The target was the ribonuclease P protein component from Gammaproteobacteria.

Target sequence: MCQSSFSKRKRLITPSQYSRVFGEPVKFYQPGFMVLCRKNTENTPRLGLAISKKKLRLAVDRNRIKRLARESFRTQLHGNSVDIVLLARNPIINMDNTQILKQLNWLWRKINQQEW

Starting binder, an 86-residue minibinder: MEELRKKAERLLRLLERAFKIGDYWDDIFERLDDEHQRLVKEGASKEETDKVMKKLQEVDDIVSYFEDLIVTFAKKKAKVKKKLEQ

The two are predicted to dock like this:
Amino acid sequence: MCQSSFSKRKRLITPSQYSRVFGEPVKFYQPGFMVLCRKNTENTPRLGLAISKKKLRLAVDRNRIKRLARESFRTQLHGNSVDIVLLARNPIINMDNTQILKQLNWLWRKINQQEW
Amino acid sequence: MEELRKKAERLLRLLERAFKIGDYWDDIFERLDDEHQRLVKEGASKEETDKVMKKLQEVDDIVSYFEDLIVTFAKKKAKVKKKLEQ
């Protein structure tokens, strides 16, 4: 019953599956992001965020990026059997919300187009 | 060969611990984020929204620390696993 309190983030992969994604990922890139993807068996997409302090030193920027990533992920990915780790890349520091969302939505579209 | 197996086991345990702690703080982050969005929509004062934003920033620093550890441990474990396959 109380598992719903983690529902927005419960789709995080297990530690072992997280390690699986790094072992044999399908990768997609944008100037500010990279996604590492690996097929799962759960009939649902799961998202892990890795927005490093090394790439974005200010927490307000990390919070902004995480909000945009979670929201766009929820609206754009349904039914895909894929585990996804989203990482920030160095150019992201100077990007506004429009640039960020455009890149995230492109990544989600690529993931949707991939045969899993 | 035994050293690599022990290293993979330690890395998995470290990864599990980092996930558990990270998930705890991710949940706190998410609750604070929801609260902040609600306050903005309700037109709460700048003082009230800034107070929640400061908490969000503090919690995100903790979340980011464990996210970095998770990535580090996952990468190291993947490398060790490849060596074991040789």

All structures and outcomes described here were predicted computationally, and none was measured.

The first variant changed D to N at position 23, in the binder's first helix, where the aspartate only grazed target L12. Introducing this swap raised the predicted affinity, and the variant became the parent sequence. N23 hydrogen-bonded to the backbone of target I13, probably helped by an amide that can donate hydrogen bonds as well as accept them. Binder D27 also gained a salt bridge with target R11.

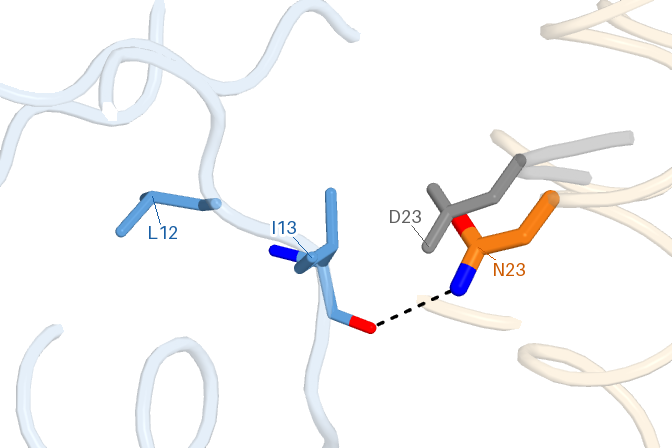
D to N at position 23 beside target L12 and I13, with the old side chain gray, the new one orange and target residues blue. Here and below, any dashes link polar atoms that lie close in one sampled model; the discussion ignores those that don't recur across predictions.

The next swap was E to M at position 30, where the glutamate formed a salt bridge with target R11. With methionine engineered in, the binder was predicted to be a tighter partner, and the swap was retained. M30 lay against target F6 and R70. Nonpolar contact with an aromatic ring and an arginine's aliphatic stem may have outweighed the lost ion pair.

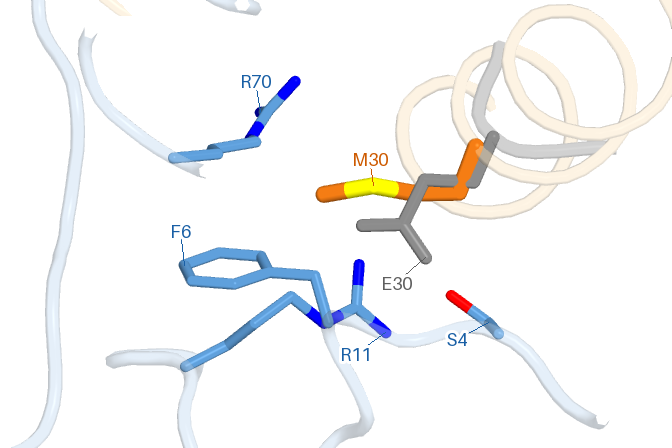
E to M at position 30, with target S4, F6, R11 and R70.

One variant combined R to Q at position 38, D to L at 60, D to F at 61 and A to V at 74. Binder R38 had no consistent target contact, D60 paired with target R62 and K66, D61 paired with R62, and A74 touched F22. The set was flagged as probably looser than the parent sequence and was dropped. L60 contacted target A59, R62, N63 and K66, F61 met K53, V74 touched Y18 and F22, and Q38 stayed uninvolved. Removing acids from a basic patch was a plausible cause, although no swap was isolated.

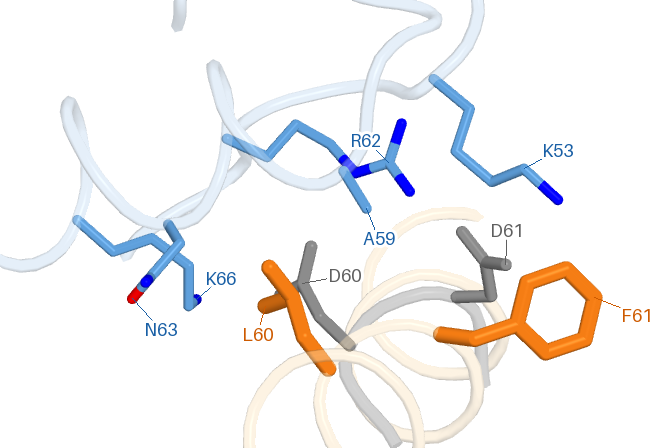
D to L at position 60 and D to F at 61, with target K53, A59, R62, N63 and K66.

L to T at position 56 replaced a second-helix leucine that rested against target N63. Here the swap lowered predicted binding and was discarded. T56 hardly reached N63, and contacts between binder M30 and target F6 and between binder H36 and target R67 disappeared. Threonine, shorter and less favorable in helices, may have supported this region less well.

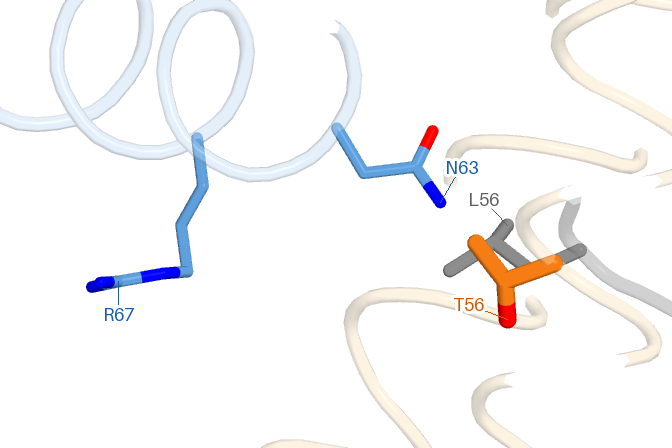
L to T at position 56, with target N63 and R67.

V to A at position 59 altered a residue with no persistent target contact. Set against the parent sequence, this variant was a weaker binder in the model and was not kept. A59 of the binder also made no contact, while binder E67 lost touch with target L49 and M30 gained R11. The contacts did not explain the result, though the valine may have supported the binder's own fold.

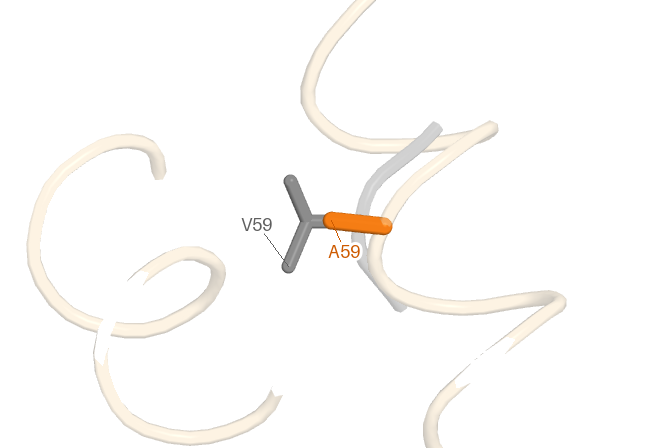
V to A at position 59, with no target residue near enough to draw.

Q to N at position 57 shortened a side chain that touched target A59. Introducing it raised the computed affinity, and it was carried forward. N57 contacted target A59 and V60 and hydrogen-bonded to N63, suggesting that the shorter amide was better placed. Elsewhere, binder K77 gained a hydrogen bond to target S19, while binder E67 lost one to the backbone of target I51.

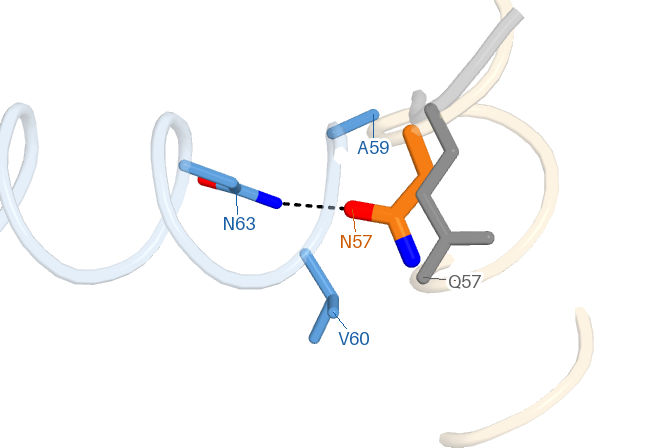
Q to N at position 57, with target A59, V60 and N63.

D to E at position 27 lengthened an acid that formed salt bridges with target K8 and R11. With this swap, the binder was expected to be a looser partner, so aspartate stayed. E27 kept the R11 bridge but merely touched K8, and the hydrogen bond from binder K77 to target S19 was lost. The extra methylene probably put the charge out of position to serve both basic residues.

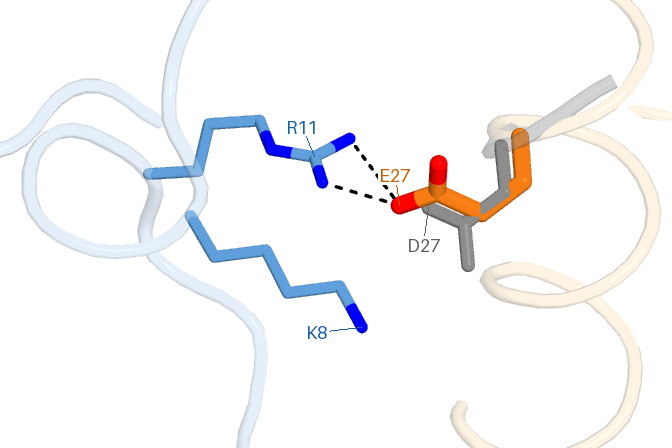
D to E at position 27, with target K8 and R11.

D to E at position 60 likewise lengthened an acid, this one paired with target R62 and K66. The variant was flagged as probably tighter and became the parent sequence. E60 preserved the salt bridges and also lay along target A59, R62, N63 and K66. The longer chain apparently added close contact without sacrificing charge pairing, although binder S64 lost its hydrogen bond to target R62.

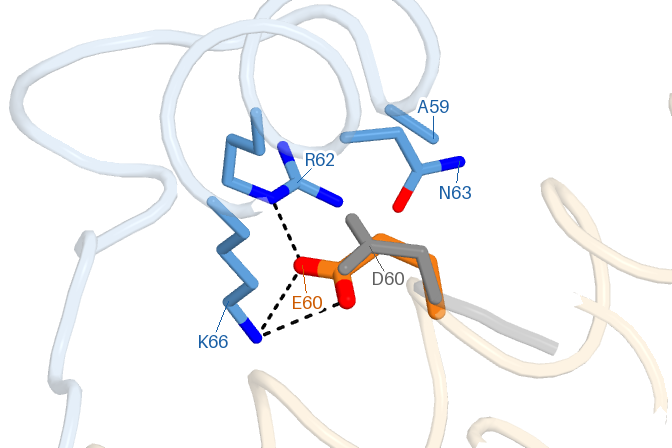
D to E at position 60, with target A59, R62, N63 and K66.

T to S at position 72 removed a methyl group from a residue that did not engage the target. Here predicted binding held steady, and the parent sequence was unchanged. S72 was equally uninvolved, consistent with a position of little importance to the interface.

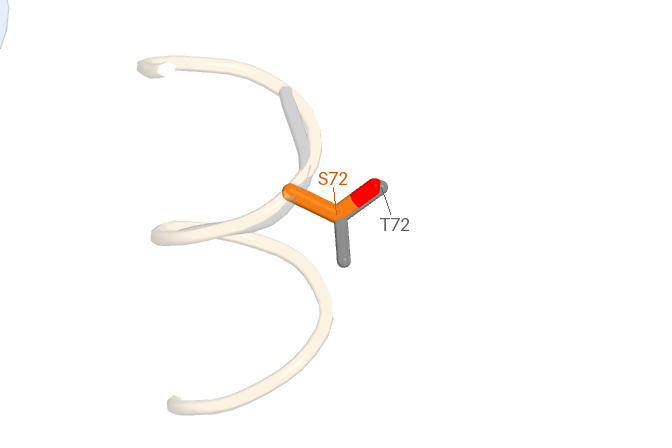
T to S at position 72, with no target residue within drawing range.

K to Y at position 77 replaced a lysine that now only brushed target S19. The variant was modelled as equivalent to the parent sequence and was not adopted. Y77 leaned on S19, but a small polar residue probably offered the ring little surface to bury.

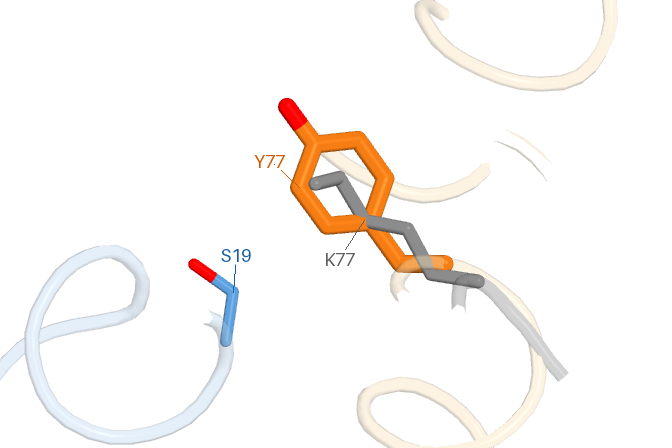
K to Y at position 77, with target S19.

E to W at position 60 replaced the glutamate that touched target A59 and N63 and paired with R62 and K66. Introducing tryptophan sharply lowered the predicted affinity, and it was rejected. The complex could not be modelled reliably, so no new contacts could be assigned. Loss of the charge, possibly compounded by the indole's bulk, was the likely cause.

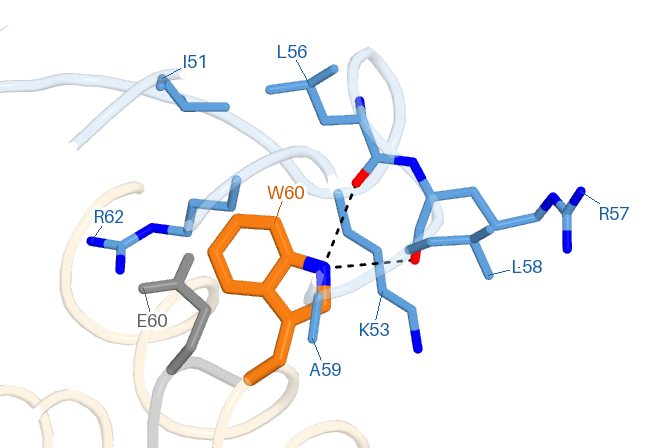
E to W at position 60, with target I51, K53, L56, R57, L58, A59 and R62.

A to V at position 78 enlarged a residue in contact with target F22. With valine in place, the binder was predicted to be an essentially unchanged partner, and the parent sequence stood. V78 reached target G23 as well as F22, but this small addition appeared to matter little by itself.

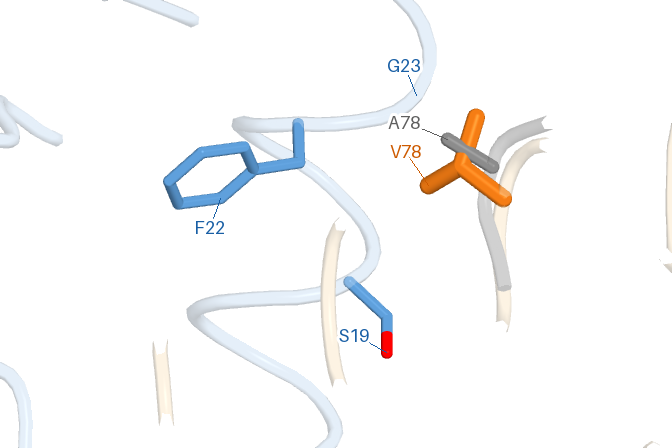
A to V at position 78, with target S19, F22 and G23.

E to A at position 60 truncated the glutamate that lay along target A59 and N63 and bridged to R62 and K66. The variant was flagged as probably much looser and was discarded. A60 formed no salt bridges and only skimmed target A59, R62 and N63. Because a small neutral residue fared badly, as the large one had, crowding alone seemed insufficient to explain this position's sensitivity, and the acid was probably important.

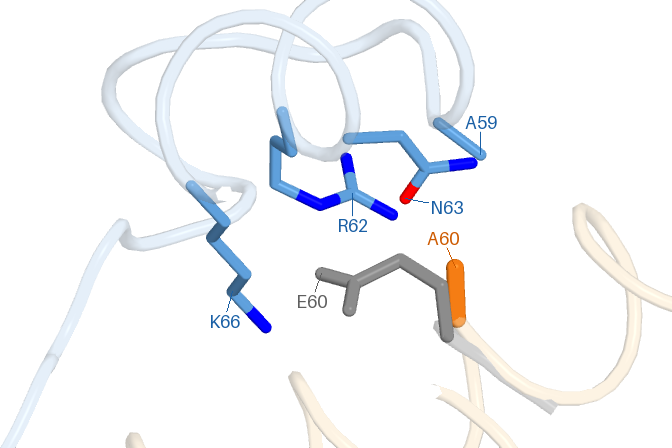
E to A at position 60, with target A59, R62, N63 and K66.

D to E at position 61 extended an acid paired with target R62. Here computed binding stayed level, and aspartate was kept. E61 bridged to both R62 and K53 of the target and touched A59, but binder E60 lost its nonpolar contact with target K66. The gain and loss may have cancelled.

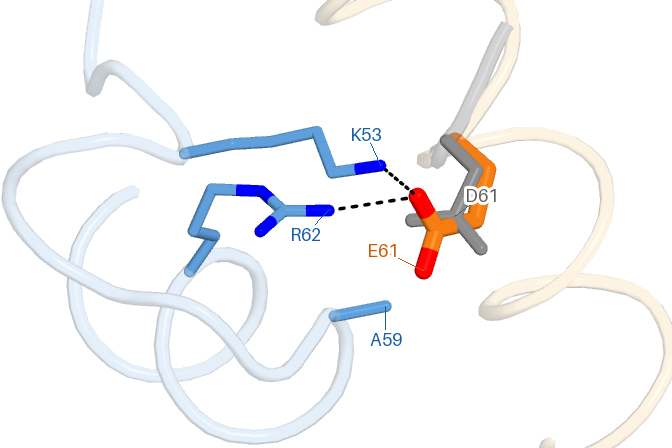
D to E at position 61, with target K53, A59 and R62.

D to Y at position 27 replaced the aspartate paired with target K8 and R11. Compared with the parent sequence, this variant was a weaker predicted binder and was set aside. Y27 found no lasting target contact. Together with the glutamate result, this suggested that the site depended on both the charge and its placement.

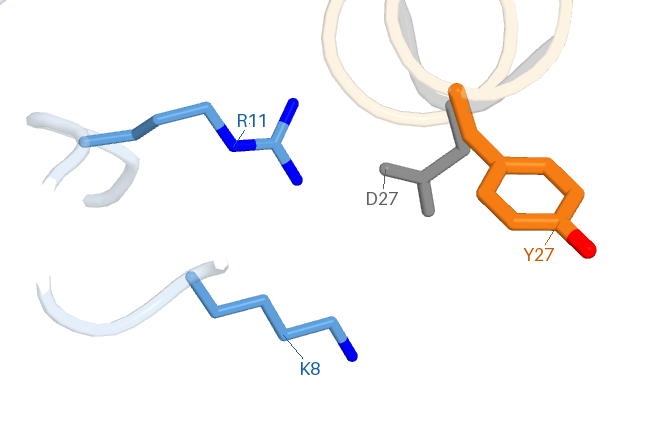
D to Y at position 27, with target K8 and R11.

D to E at position 34 changed a residue that by then had no stable target contact. Introducing it left the predicted affinity about the same, and it was not carried forward. E34 touched target Q3, near the N-terminus, but formed no salt bridge and apparently contributed little.

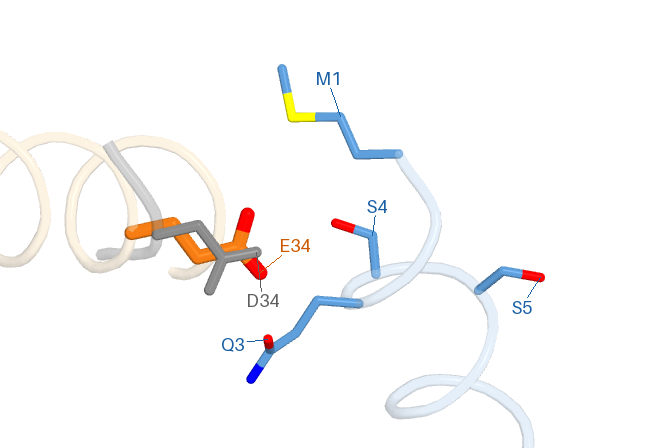
D to E at position 34, with target M1, Q3, S4 and S5.

Another variant combined F to H at position 66, F to W at 73, A to T at 74 and A to V at 78. Neither phenylalanine engaged the target, while both alanines touched target F22. With these swaps, the binder was predicted to be a tighter partner, and all were retained. H66 and W73 stayed clear of the target, T74 contacted Y18 and F22, and V78 contacted F22 and G23. Binder K82 gained a hydrogen bond to the backbone of target G23. Fuller coverage of the aromatic patch may have helped, but V78 alone had been neutral, and no single swap could be credited.

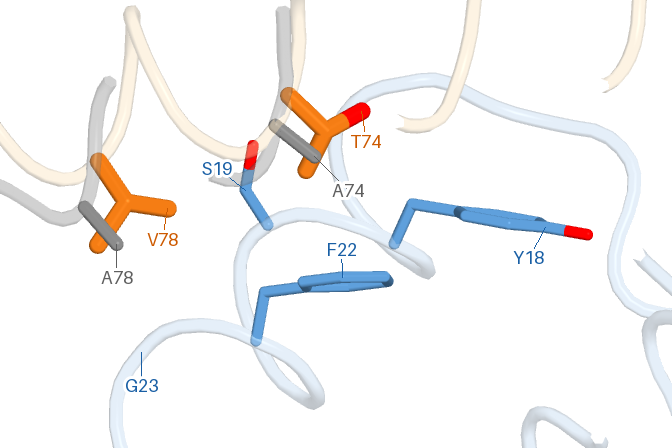
A to V at position 78 and A to T at 74, with target Y18, S19, F22 and G23.

A further variant combined N to D at position 23, E to L at 60, V to I at 63 and K to A at 82. Binder N23 and K82 hydrogen-bonded to the target backbone at I13 and G23, respectively, E60 paired with R62 and K66, and V63 grazed K66. The set was flagged as probably far looser and was dropped. D23 paired with target K8 and R11 instead, I63 still only grazed K66, and A82 made no contact. L60 retained the glutamate's neighbors without its salt bridges. Earlier single swaps made positions 60 and 23 the likeliest causes, although this variant could not separate them.

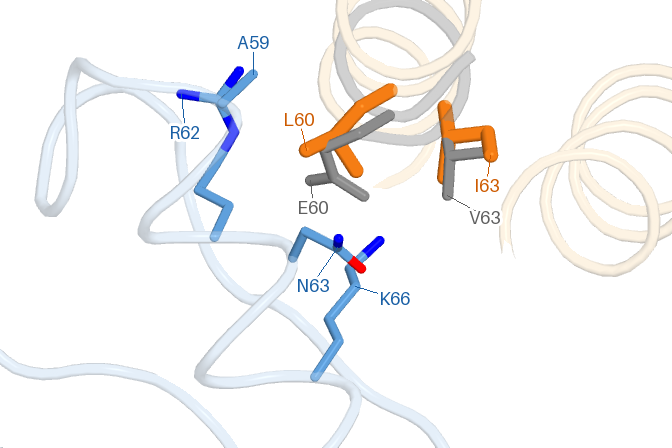
E to L at position 60 and V to I at 63, with target A59, R62, N63 and K66.

The best design overall carried N23, M30, N57, E60, H66, W73, T74 and V78. It was predicted to bind far better than the starting design, with a confidently modelled interface.

Final sequence: MEELRKKAERLLRLLERAFKIGNYWDDIFMRLDDEHQRLVKEGASKEETDKVMKKLNEVEDIVSYHEDLIVTWTKKKVKVKKKLEQ

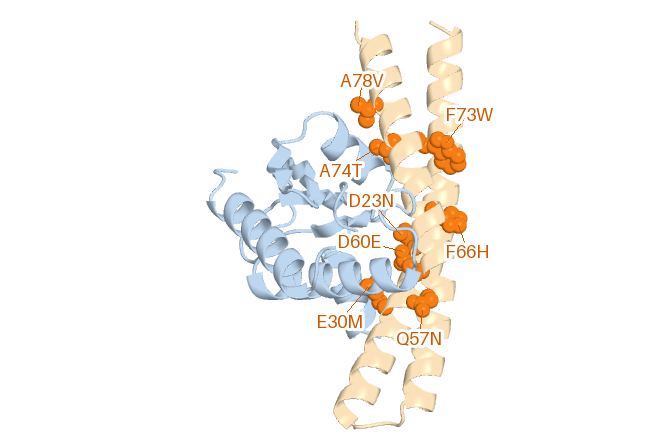
The final complex, with the target pale blue, the binder pale orange and side chains that differ from the start shown as orange spheres.

Overall, the predictions favored well-placed acids against the target's basic surface. Binder position 60 was best served by glutamate, paired with target R62 and K66, and position 27 by aspartate, paired with K8 and R11. Binder D26, D33, D61 and E67 supplied further salt bridges. Asparagine was favored at binder positions 23 and 57, hydrogen-bonding to the target's I13 backbone and N63 side chain, and methionine was preferred to glutamate at 30, beside target R70. The target surface formed by P15, Y18 and F22 was covered by largely nonpolar side chains, including binder L15, F19, I70, V71, T74 and V78, though most were never varied.

The predictions disfavored neutral residues at binder position 60, longer or aromatic ones at 27, and smaller ones at 56 and 59. Single swaps at 34, 61, 72, 77 and 78 made little difference, so an added contact did not by itself imply tighter predicted binding.